# Mutating an antibody Fv against beta-L-arabinobiosidase

The target was beta-L-arabinobiosidase (HypBA2) from Bifidobacterium longum subsp. longum.

Target sequence: TNVDSASKSTTNVAKDADVTGTTYAEKDTNYPAKNAVDGKTVMESFWGTKGSENKTDTLNIKFKDGKQKIDDIRLYFYQSSSSQTISGYAEPANYKLEYQKDDGTWAPIADQVRTPNYAGANYNRIQFTPVETTTIRVTFTPQAGMAVGVKEIEAYNT

Starting Fv, with each chain numbered sequentially: VH: QVQLVQSGAEVKKPGASVKVSCKAFGYTFTGHYLHWVRQAPGQGLEWVGWINPNSGDTNYAQKFQGRVTMTRDTSISTAYMELSRLRSDDTAVYYCARVRWGYDAFDIWGQGTMVTVSS VL: DIQMTQSPSSVSASVGDRVTIACRASQSISSYLNWYQQRPGKAPQLLIYAASSLQSGVPSRFSGSGSGTDFTLTINSLQPEDFATYYCQQSWYTPWTFGGGTKLEIK

Structure prediction before any mutation:
């Protein structure tokens, strides 16, 4: 059933999350992982994987307030343009959303409804069967010849 | 009812091309990637590639790169796989399959199209 | 590429038996492991997704377990309709790859 507006949360529980465990977070990048959780969706604040030799890179989000119930993730991608000084970024070819279970193992987030269905150029909303977890991660496969830039990831209980 | 219906069996000579169609029913065609998987007689399953029916973007297994082309016509909810320069070892049943989001599993399969390559 | 090793390649069993099929990935695939059943002359059908979740309409005698690299499909109390070939498949990274299959035959 639809969740009443009185039961919805406006709190982004991913804001200022611990991003330890993120691949390519601190090496030779001017766009560190903390930029994906700083609450800013502007072009200048993103986590960027340009220069990564990994086939995929994973953004790890440990919620600052511990275990949270979530059912709604929002992903904002950075895209380069031919007129910009920051080049080589496009939305990923694919992204996988997982949550950490109590035993420390990872599971895919169930019953996802994605808007748009595939990585949109900028804004992506993913609604799903609620999970209770301390940590989510997102694994990105870049388009051929491109890097992935994540302006923000948000998580809500709606 | 959700289903994928494929074109009929084909017999081809080495060096020819084949184009297999896959028509979607009962769901939003552009809302799910379609994958192609083949199975040689008596053998296991082998992934060929996928198409995003919304954008037309494709991804092919390296083995088929340069010989396979995947396309679609969104006006008739139909995907196509064309395989060129056929060899006898391309003899197989070719399946299209829909991906279920989140889990990335093939939840709906077409009935299969037998392609026989013989001289 | 991620190689999927499935064992045994065949098994003979009787109606009522418990059968376990193993699948090993050459690197971690988290829980992106699916199981399919293929009856002779038919397309594969999804049994288990996300390592352990049962597809709608699949009998509860089927179960899956595992994460990372080691996965198991278990069939409790075999029925006549369960005699088929079973495939595991990883969907973590392209190319998506299948195990070699396990043919389950009546003893």
């Amino acid at each position: 059933t639809n969740v009443d507006s009185a039961s919805k949360s406006t709190t982004n529980v991913a804001k200022d999350a611990d991003v330890t465990g993120t691949t390519y977070a601190e090496k030779d990048t001017n766009y560190p992982a903390k930029n994906a959780v700083d609450g800013k969706t502007v072009m200048e604040s993103f986590w960027g994987t340009k220069g990564s030799e990994n086939k995929t890179d994973t953004l790890n989000i440990k919620f600052k307030d511990g275990k949270q119930k979530i059912d709604d993730i929002r992903l904002y991608f950075y895209q380069s343009s031919s007129s910009q000084t920051i080049s080589g970024y496009a939305e990923p070819a694919n992204y996988k959303l997982e949550y950490q279970k109590d035993d420390g193992t990872w599971a895919p987030i169930a019953d996802q409804v994605r808007t748009p269905n595939y990585a949109g150029a900028n804004y992506n909303r993913i609604q799903f069967t609620p999970v209770e977890t301390t940590t989510i991660r997102v694994t990105f496969t870049p388009q051929a010849g491109m890097a992935v830039g994540v302006k923000e990831i948000e998580a809500y209980n709606t | 009812q959700v289903q994928l219906v494929q074109s009929g069996a084909e017999v081809k000579k080495p060096g020819a091309s084949v184009k297999v169609s896959c028509k979607a029913f009962g769901y939003t065609f552009t809302g799910h990637y379609l994958h192609w998987v083949r199975q040689a007689p008596g053998q296991g399953l082998e992934w060929v590639g996928w198409i995003n029916p919304n954008s037309g973007d494709t991804n092919y297994a390296q083995k088929f790169q340069g010989r396979v082309t995947m396309t679609r016509d969104t006006s008739i909810s139909t995907a196509y796989m064309e395989l060129s320069r056929l060899r006898s070892d391309d003899t197989a049943v070719y399946y299209c399959a829909r991906v279920r989001w989140g889990y990335d599993a093939f939840d709906i399969w077409g009935q299969g199209t037998m392609v026989t390559v013989s001289s | 590429d991620i190689q999927m090793t499935q064992s045994p390649s065949s098994v003979s069993a009787s109606v009522g038996d418990r059968v376990t099929i193993a699948c090993r990935a050459s690197q971690s695939i988290s829980s992106y492991l699916n199981w399919y059943q293929q009856r002779p002359g038919k397309a594969p059908q999804l049994l288990i997704y996300a390592a352990s979740s049962l597809q709608s309409g699949v009998p509860s005698r089927f179960s899956g377990s595992g994460s990372g690299t080691d996965f198991t499909l278990t069939i409790n109390s075999l029925q006549p309709e369960d005699f088929a070939t079973y495939y595991c498949q990883q969907s973590w990274y392209t190319p998506w790859t299948f195990g070699g299959g396990t043919k389950l035959e009546i003893k």

All structures and effects on binding below were a model's predictions, plausible but never measured.

1. The first variant had phenylalanine in place of heavy Tyr103 and lysine in place of heavy Asp104. The tyrosine had rested on target Ala110 and hydrogen-bonded to Asp111, while the aspartate had paired with target Lys96. Against the parent sequence, the variant lost heavily on predicted affinity and was discarded. It could not be placed reliably on the target. Repulsion between the lysines and loss of the hydroxyl were both possible causes.

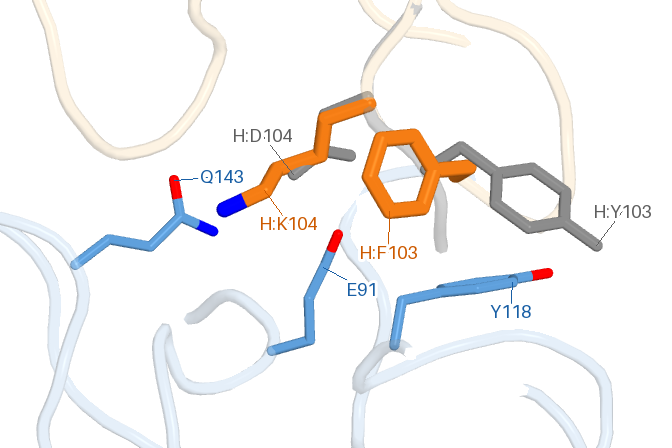
Phenylalanine at heavy 103 and lysine at heavy 104 (orange), with the old side chains overlaid on the new pose (gray), near target Glu91, Tyr118 and Gln143 (blue). Only one of the repeated predictions is pictured each time, with dashes for its possible hydrogen bonds; the text goes by what most predictions agree on, which may be fewer bonds.

2. Tyrosine in place of light Trp92 was combined with glutamate in place of light Thr94. Only the tryptophan had made steady contacts, with target Lys96, Glu98 and Thr139. This variant of the parent sequence was modelled as a weaker binder. The tyrosine reached only target Lys96 and the glutamate found no partner, suggesting that the smaller ring covered too little surface.

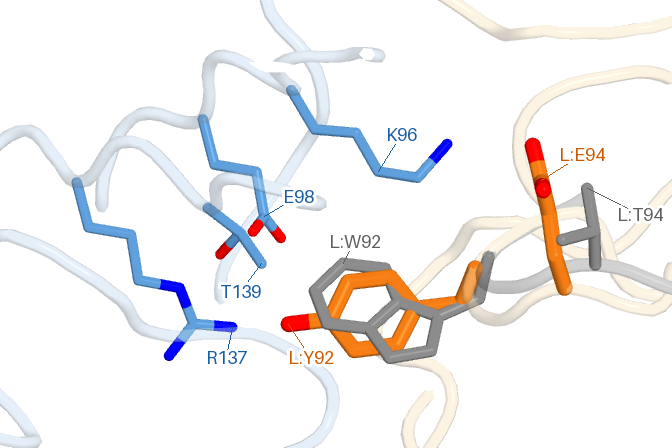
Tyrosine at light 92 and glutamate at light 94, with target Lys96, Glu98 and Thr139.

3. Tyrosine in place of light Trp92 was next paired with tyrosine in place of heavy Asn54, which had lacked a steady contact. Together they appeared to disfavor binding strongly in the model. No dependable pose emerged, so contacts could not explain the size of the loss.

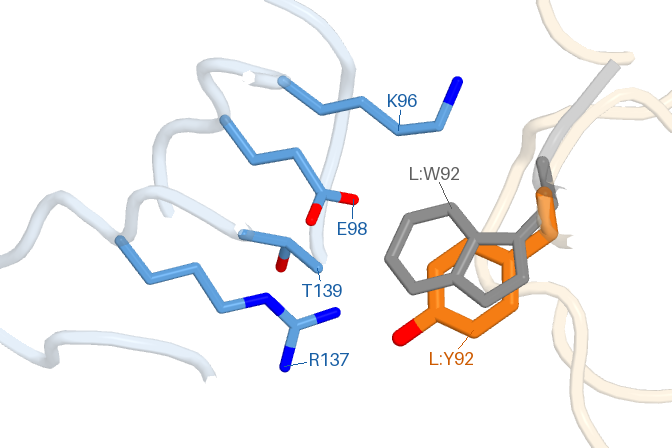
Tyrosine at light 92, with target Lys96, Glu98, Arg137 and Thr139.

4. Glutamate in place of light Gln27, another residue without a partner, accompanied tyrosine in place of light Trp92. By prediction, this variant was probably a weaker binder than the parent sequence. The glutamate formed a salt bridge with target Lys55, which may not have offset the ring's lost contacts with target Glu98 and Thr139.

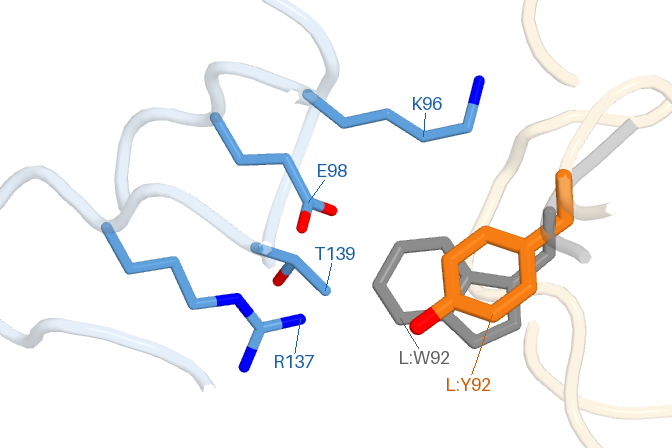
Tyrosine in place of light Trp92, with target Lys96, Glu98 and Thr139.

5. Arginine in place of light Ser30, which had hydrogen-bonded to target Glu98, also came with tyrosine in place of light Trp92. The prediction: a far worse binder. Its pose was uncertain. Although arginine complements glutamate in charge, its bulk may have compounded the change of ring.

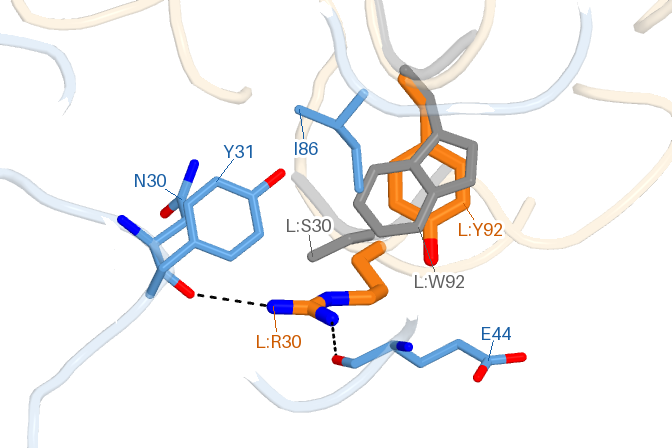
Arginine at light 30 and tyrosine at light 92, with the old binder overlaid on the new pose, near target Asn30, Tyr31 and Glu44.

6. This variant had tyrosine in place of heavy Arg100, arginine in place of light Ser53 and tyrosine in place of light Trp96. Only heavy Arg100 had held a steady contact, a salt bridge to target Asp111. With these mutations, the binder was predicted to outbind the parent sequence, and all three were kept. Light Arg53 took over the salt bridge and lay against target Ala110, light Tyr96 hydrogen-bonded to target Asn94, and heavy Tyr100 had no steady partner. Adding contacts while preserving the charge pair plausibly helped, though no single mutation could be credited.

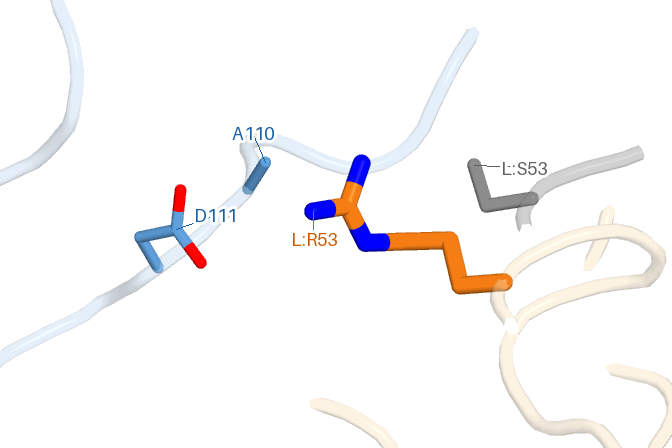
Arginine at light 53, with target Ala110 and Asp111.

7. The heavy chain received histidine in place of Tyr100 and leucine in place of Tyr103, and the light chain tryptophan in place of Ser31 and serine in place of Trp92. Heavy Tyr103 and light Ser31 had touched target Pro108, the former also bonding to the target backbone at Ile109 and Asp111. Against the parent sequence, the variant lost badly on computed affinity. Its placement was unreliable, perhaps because two aromatic contact residues had gone at once.

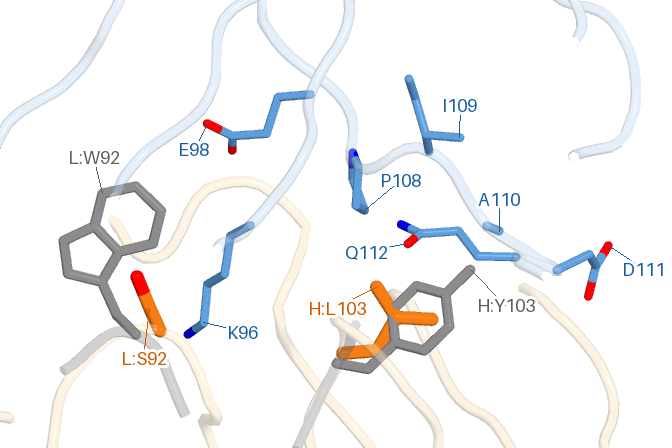
Leucine at heavy 103 and serine at light 92, with target Lys96, Glu98, Pro108 and Asp111.

8. The mutations were glutamine in place of heavy Trp50, tryptophan in place of heavy Asn54, asparagine in place of heavy Asp57 and isoleucine in place of light Arg53. The heavy residues had met target Ala93, Tyr118 and, faintly, Gln143, respectively; the arginine had paired with target Asp111. The variant was a weaker predicted binder than the parent sequence. Heavy Trp54 still engaged target Tyr118, and heavy Asn57 hydrogen-bonded to target Glu91 and Gln143. However, the glutamine only grazed target Ala93 and the salt bridge vanished, losses that likely outweighed the gains.

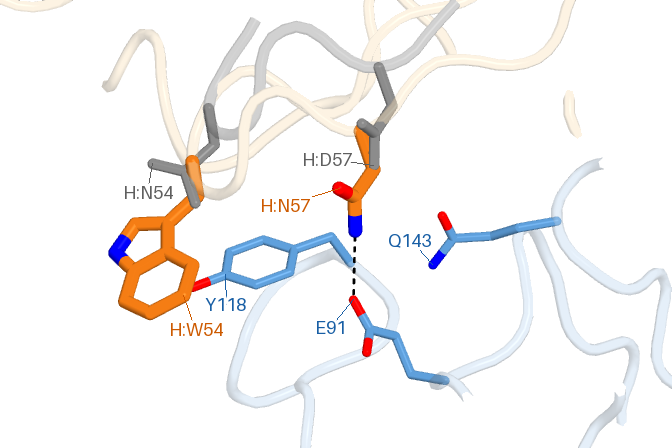
Tryptophan at heavy 54 and asparagine at heavy 57, with target Glu91, Tyr118 and Gln143.

9. Two reversions, arginine in place of heavy Tyr100 and tryptophan in place of light Tyr96, joined tyrosine in place of light Trp92. Light Tyr96 had hydrogen-bonded to target Asn94. As a set, they were computed to disfavor binding sharply. No trustworthy pose was available to explain why, although every variant lacking light Trp92 had seemed to fall behind.

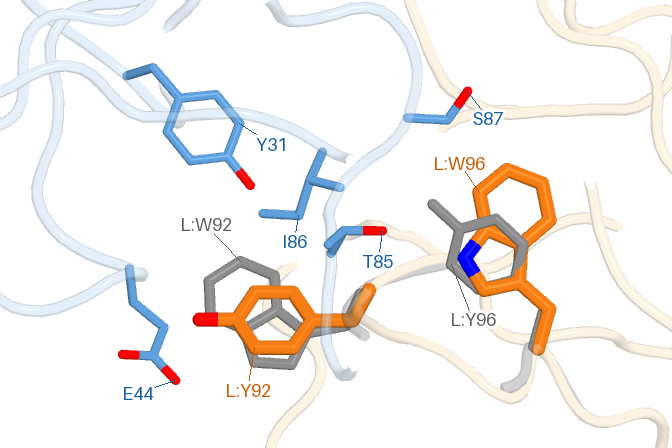
Tyrosine at light 92 and tryptophan at light 96, with the old binder overlaid on the new pose, near target Tyr31, Glu44 and Ile86.

10. Asparagine in place of heavy Asp57 came with three light-chain mutations: glutamate in place of Gln27, threonine in place of Tyr93 and tyrosine in place of Thr94. The aspartate had brushed target Gln143, and the old tyrosine had covered target Lys55 and Thr56. This variant was a stronger predicted binder than the parent sequence and replaced it. Light Tyr94 leaned on target Thr141 and hydrogen-bonded to Asn94 and, through its backbone, Lys55. Heavy Asn57 bonded to target Gln143, while the glutamate and threonine made little or no contact. The new bonds apparently more than repaid the losses, which included the salt bridge from heavy Asp104.

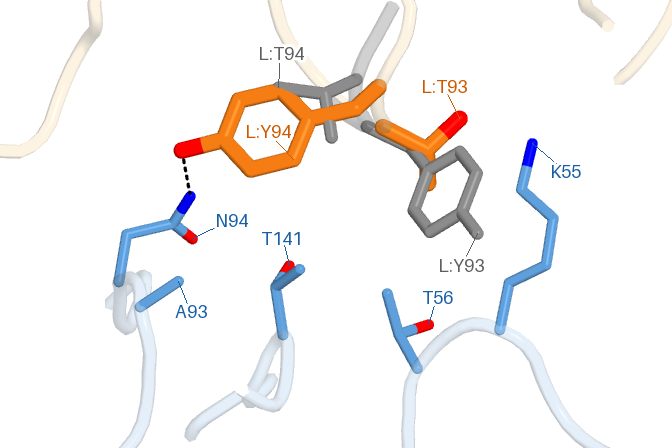
Threonine at light 93 and tyrosine at light 94, with target Lys55, Thr56, Asn94 and Thr141.

11. The heavy chain took tyrosine in place of His32, isoleucine in place of Val99, histidine in place of Trp101 and alanine in place of Gly102. The tryptophan had lain against target Asn117; the others had made glancing contacts at most. With these changes, the binder was expected to outbind the parent sequence, and all four were carried forward. Heavy Tyr32 hydrogen-bonded to target Asn117, heavy His101 met target Asn117 and Tyr118, and heavy Ala102 fitted against target Gln112 and Arg114. The isoleucine had no steady target contact. A closer overall fit was the likely reason.

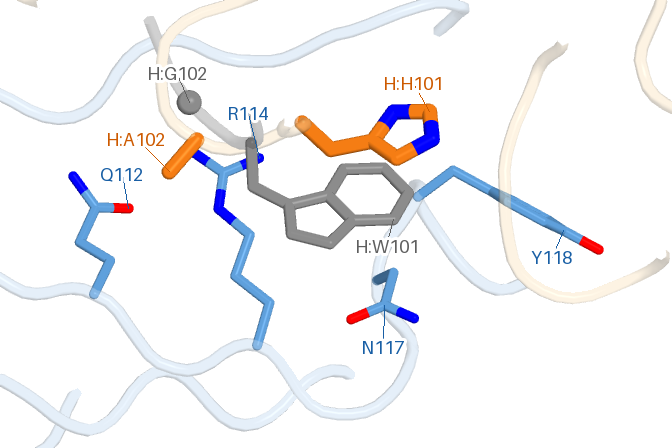
Histidine at heavy 101 and alanine at heavy 102, with target Gln112, Arg114, Asn117 and Tyr118.

12. Tryptophan was put in place of heavy Tyr100, which had only skimmed target Gln112. The variant roughly tied on predicted affinity, and the parent sequence was retained. The larger ring found no steady partner, suggesting that extra bulk here offered little.

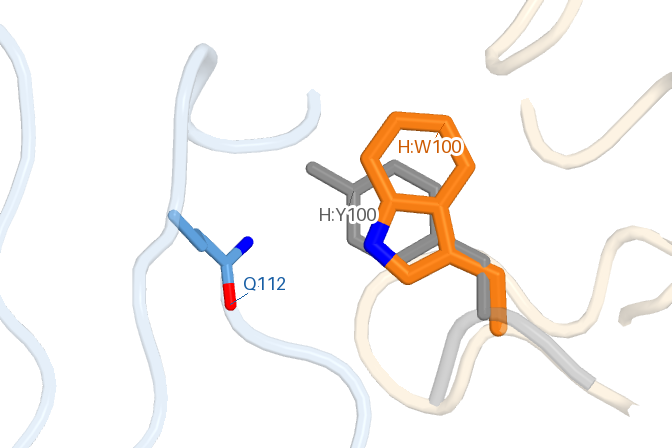
Tryptophan at heavy 100, with target Gln112.

13. The heavy chain carried valine in place of Ile99, tryptophan in place of Tyr100 and tyrosine in place of His101, which had contacted target Asn117 and Tyr118. The variant was modelled as a weaker binder than the parent sequence. The new tyrosine kept both contacts, but heavy Thr30 and Gly31 lost their backbone hydrogen bonds to that target loop. Since the tryptophan alone had been neutral, suspicion fell on the valine or the larger ring at heavy 101.

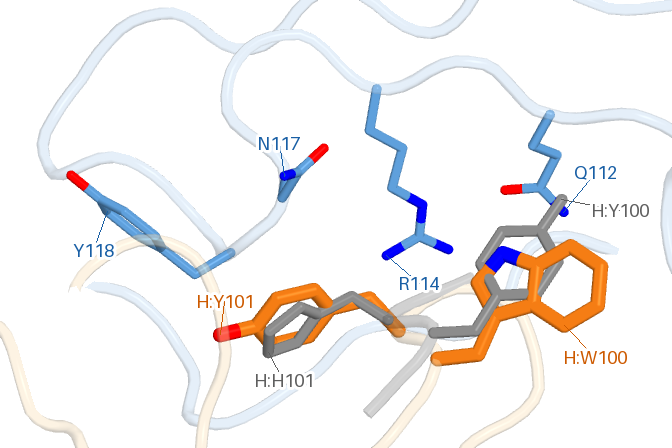
Tryptophan at heavy 100 and tyrosine at heavy 101, with target Gln112, Asn117 and Tyr118.

14. Glutamine was put in place of light Pro95, which had made marginal contact with target Lys55. Taken on its own, the mutation was predicted to disfavor binding. The glutamine had no steady partner, and heavy Tyr103 and light Ala50 both lost their packing against target Pro108. Proline's rigidity may have shaped its loop and thereby helped seat both chains.

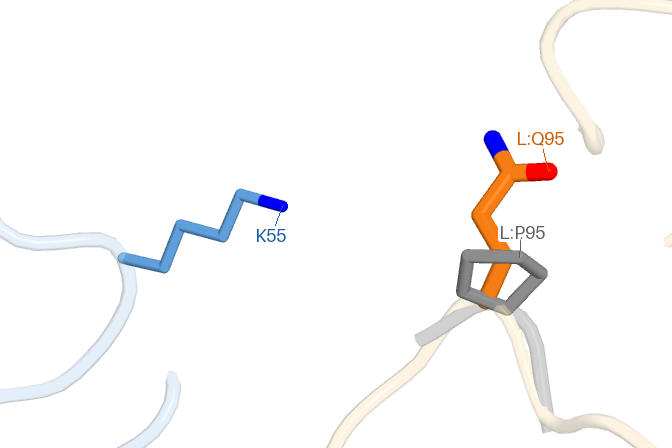
Glutamine at light 95, with target Lys55.

15. Glutamine was put in place of heavy His101, the neighbor of target Asn117 and Tyr118. This variant was a slightly weaker predicted binder than the parent sequence. Glutamine preserved both contacts and bonded to the backbone of target Ala93, but nearby contacts with target Tyr118 were reshuffled and heavy Tyr103 left target Pro108. The compact histidine ring perhaps fitted a little better.

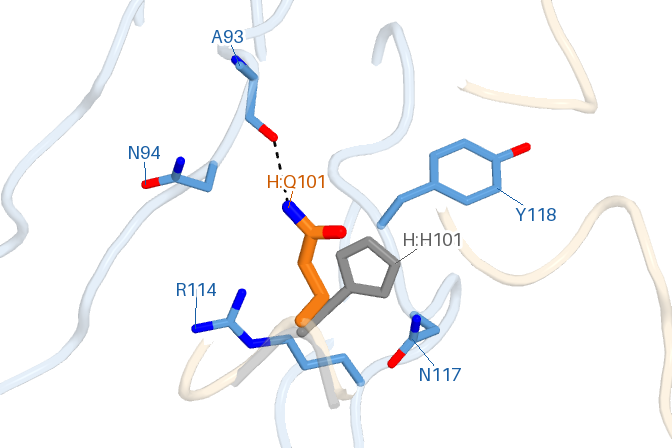
Glutamine at heavy 101, with target Ala93, Asn117 and Tyr118.

The best design was variant 11, which also carried the mutations of variants 6 and 10. Its interface was modelled with confidence, and its predicted binding far exceeded that of the starting Fv.

Final sequence: VH: QVQLVQSGAEVKKPGASVKVSCKAFGYTFTGYYLHWVRQAPGQGLEWVGWINPNSGNTNYAQKFQGRVTMTRDTSISTAYMELSRLRSDDTAVYYCARIYHAYDAFDIWGQGTMVTVSS VL: DIQMTQSPSSVSASVGDRVTIACRASESISSYLNWYQQRPGKAPQLLIYAASRLQSGVPSRFSGSGSGTDFTLTINSLQPEDFATYYCQQSWTYPYTFGGGTKLEIK

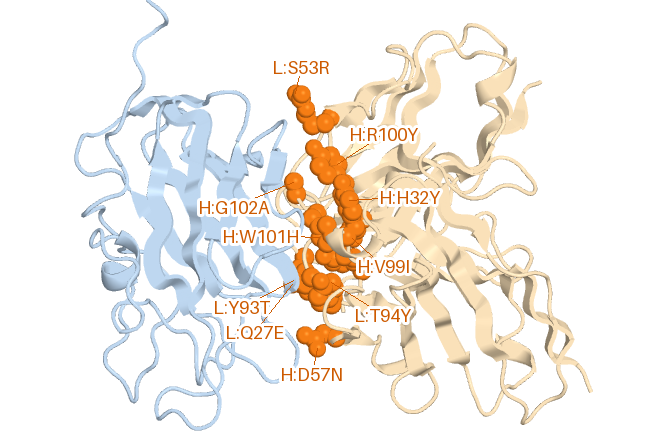
The final complex, with the target pale blue, the binder pale orange and the side chains changed from the start as orange spheres.

Overall, the predictions favored an aromatic core: light Trp92 on target Lys96 and Thr139, light Tyr32 on target Lys96, Glu98 and Pro108, and heavy Tyr103 along target residues 108 to 112. Around it, they favored a positive charge at light 53 for target Asp111, tyrosine at light 94 for target Asn94 and Thr141, and an amide at heavy 57 for target Gln143. Target residues 112 to 118 were best matched by tyrosine at heavy 32, a compact ring at heavy 101 and a small side chain at heavy 102. These additions arrived in groups, so their individual worth remained uncertain. The predictions argued against glutamine in place of light Pro95 and, from combined mutations only, against shrinking light Trp92, replacing heavy Tyr103 or light Arg53, and reversing the charge at heavy 104.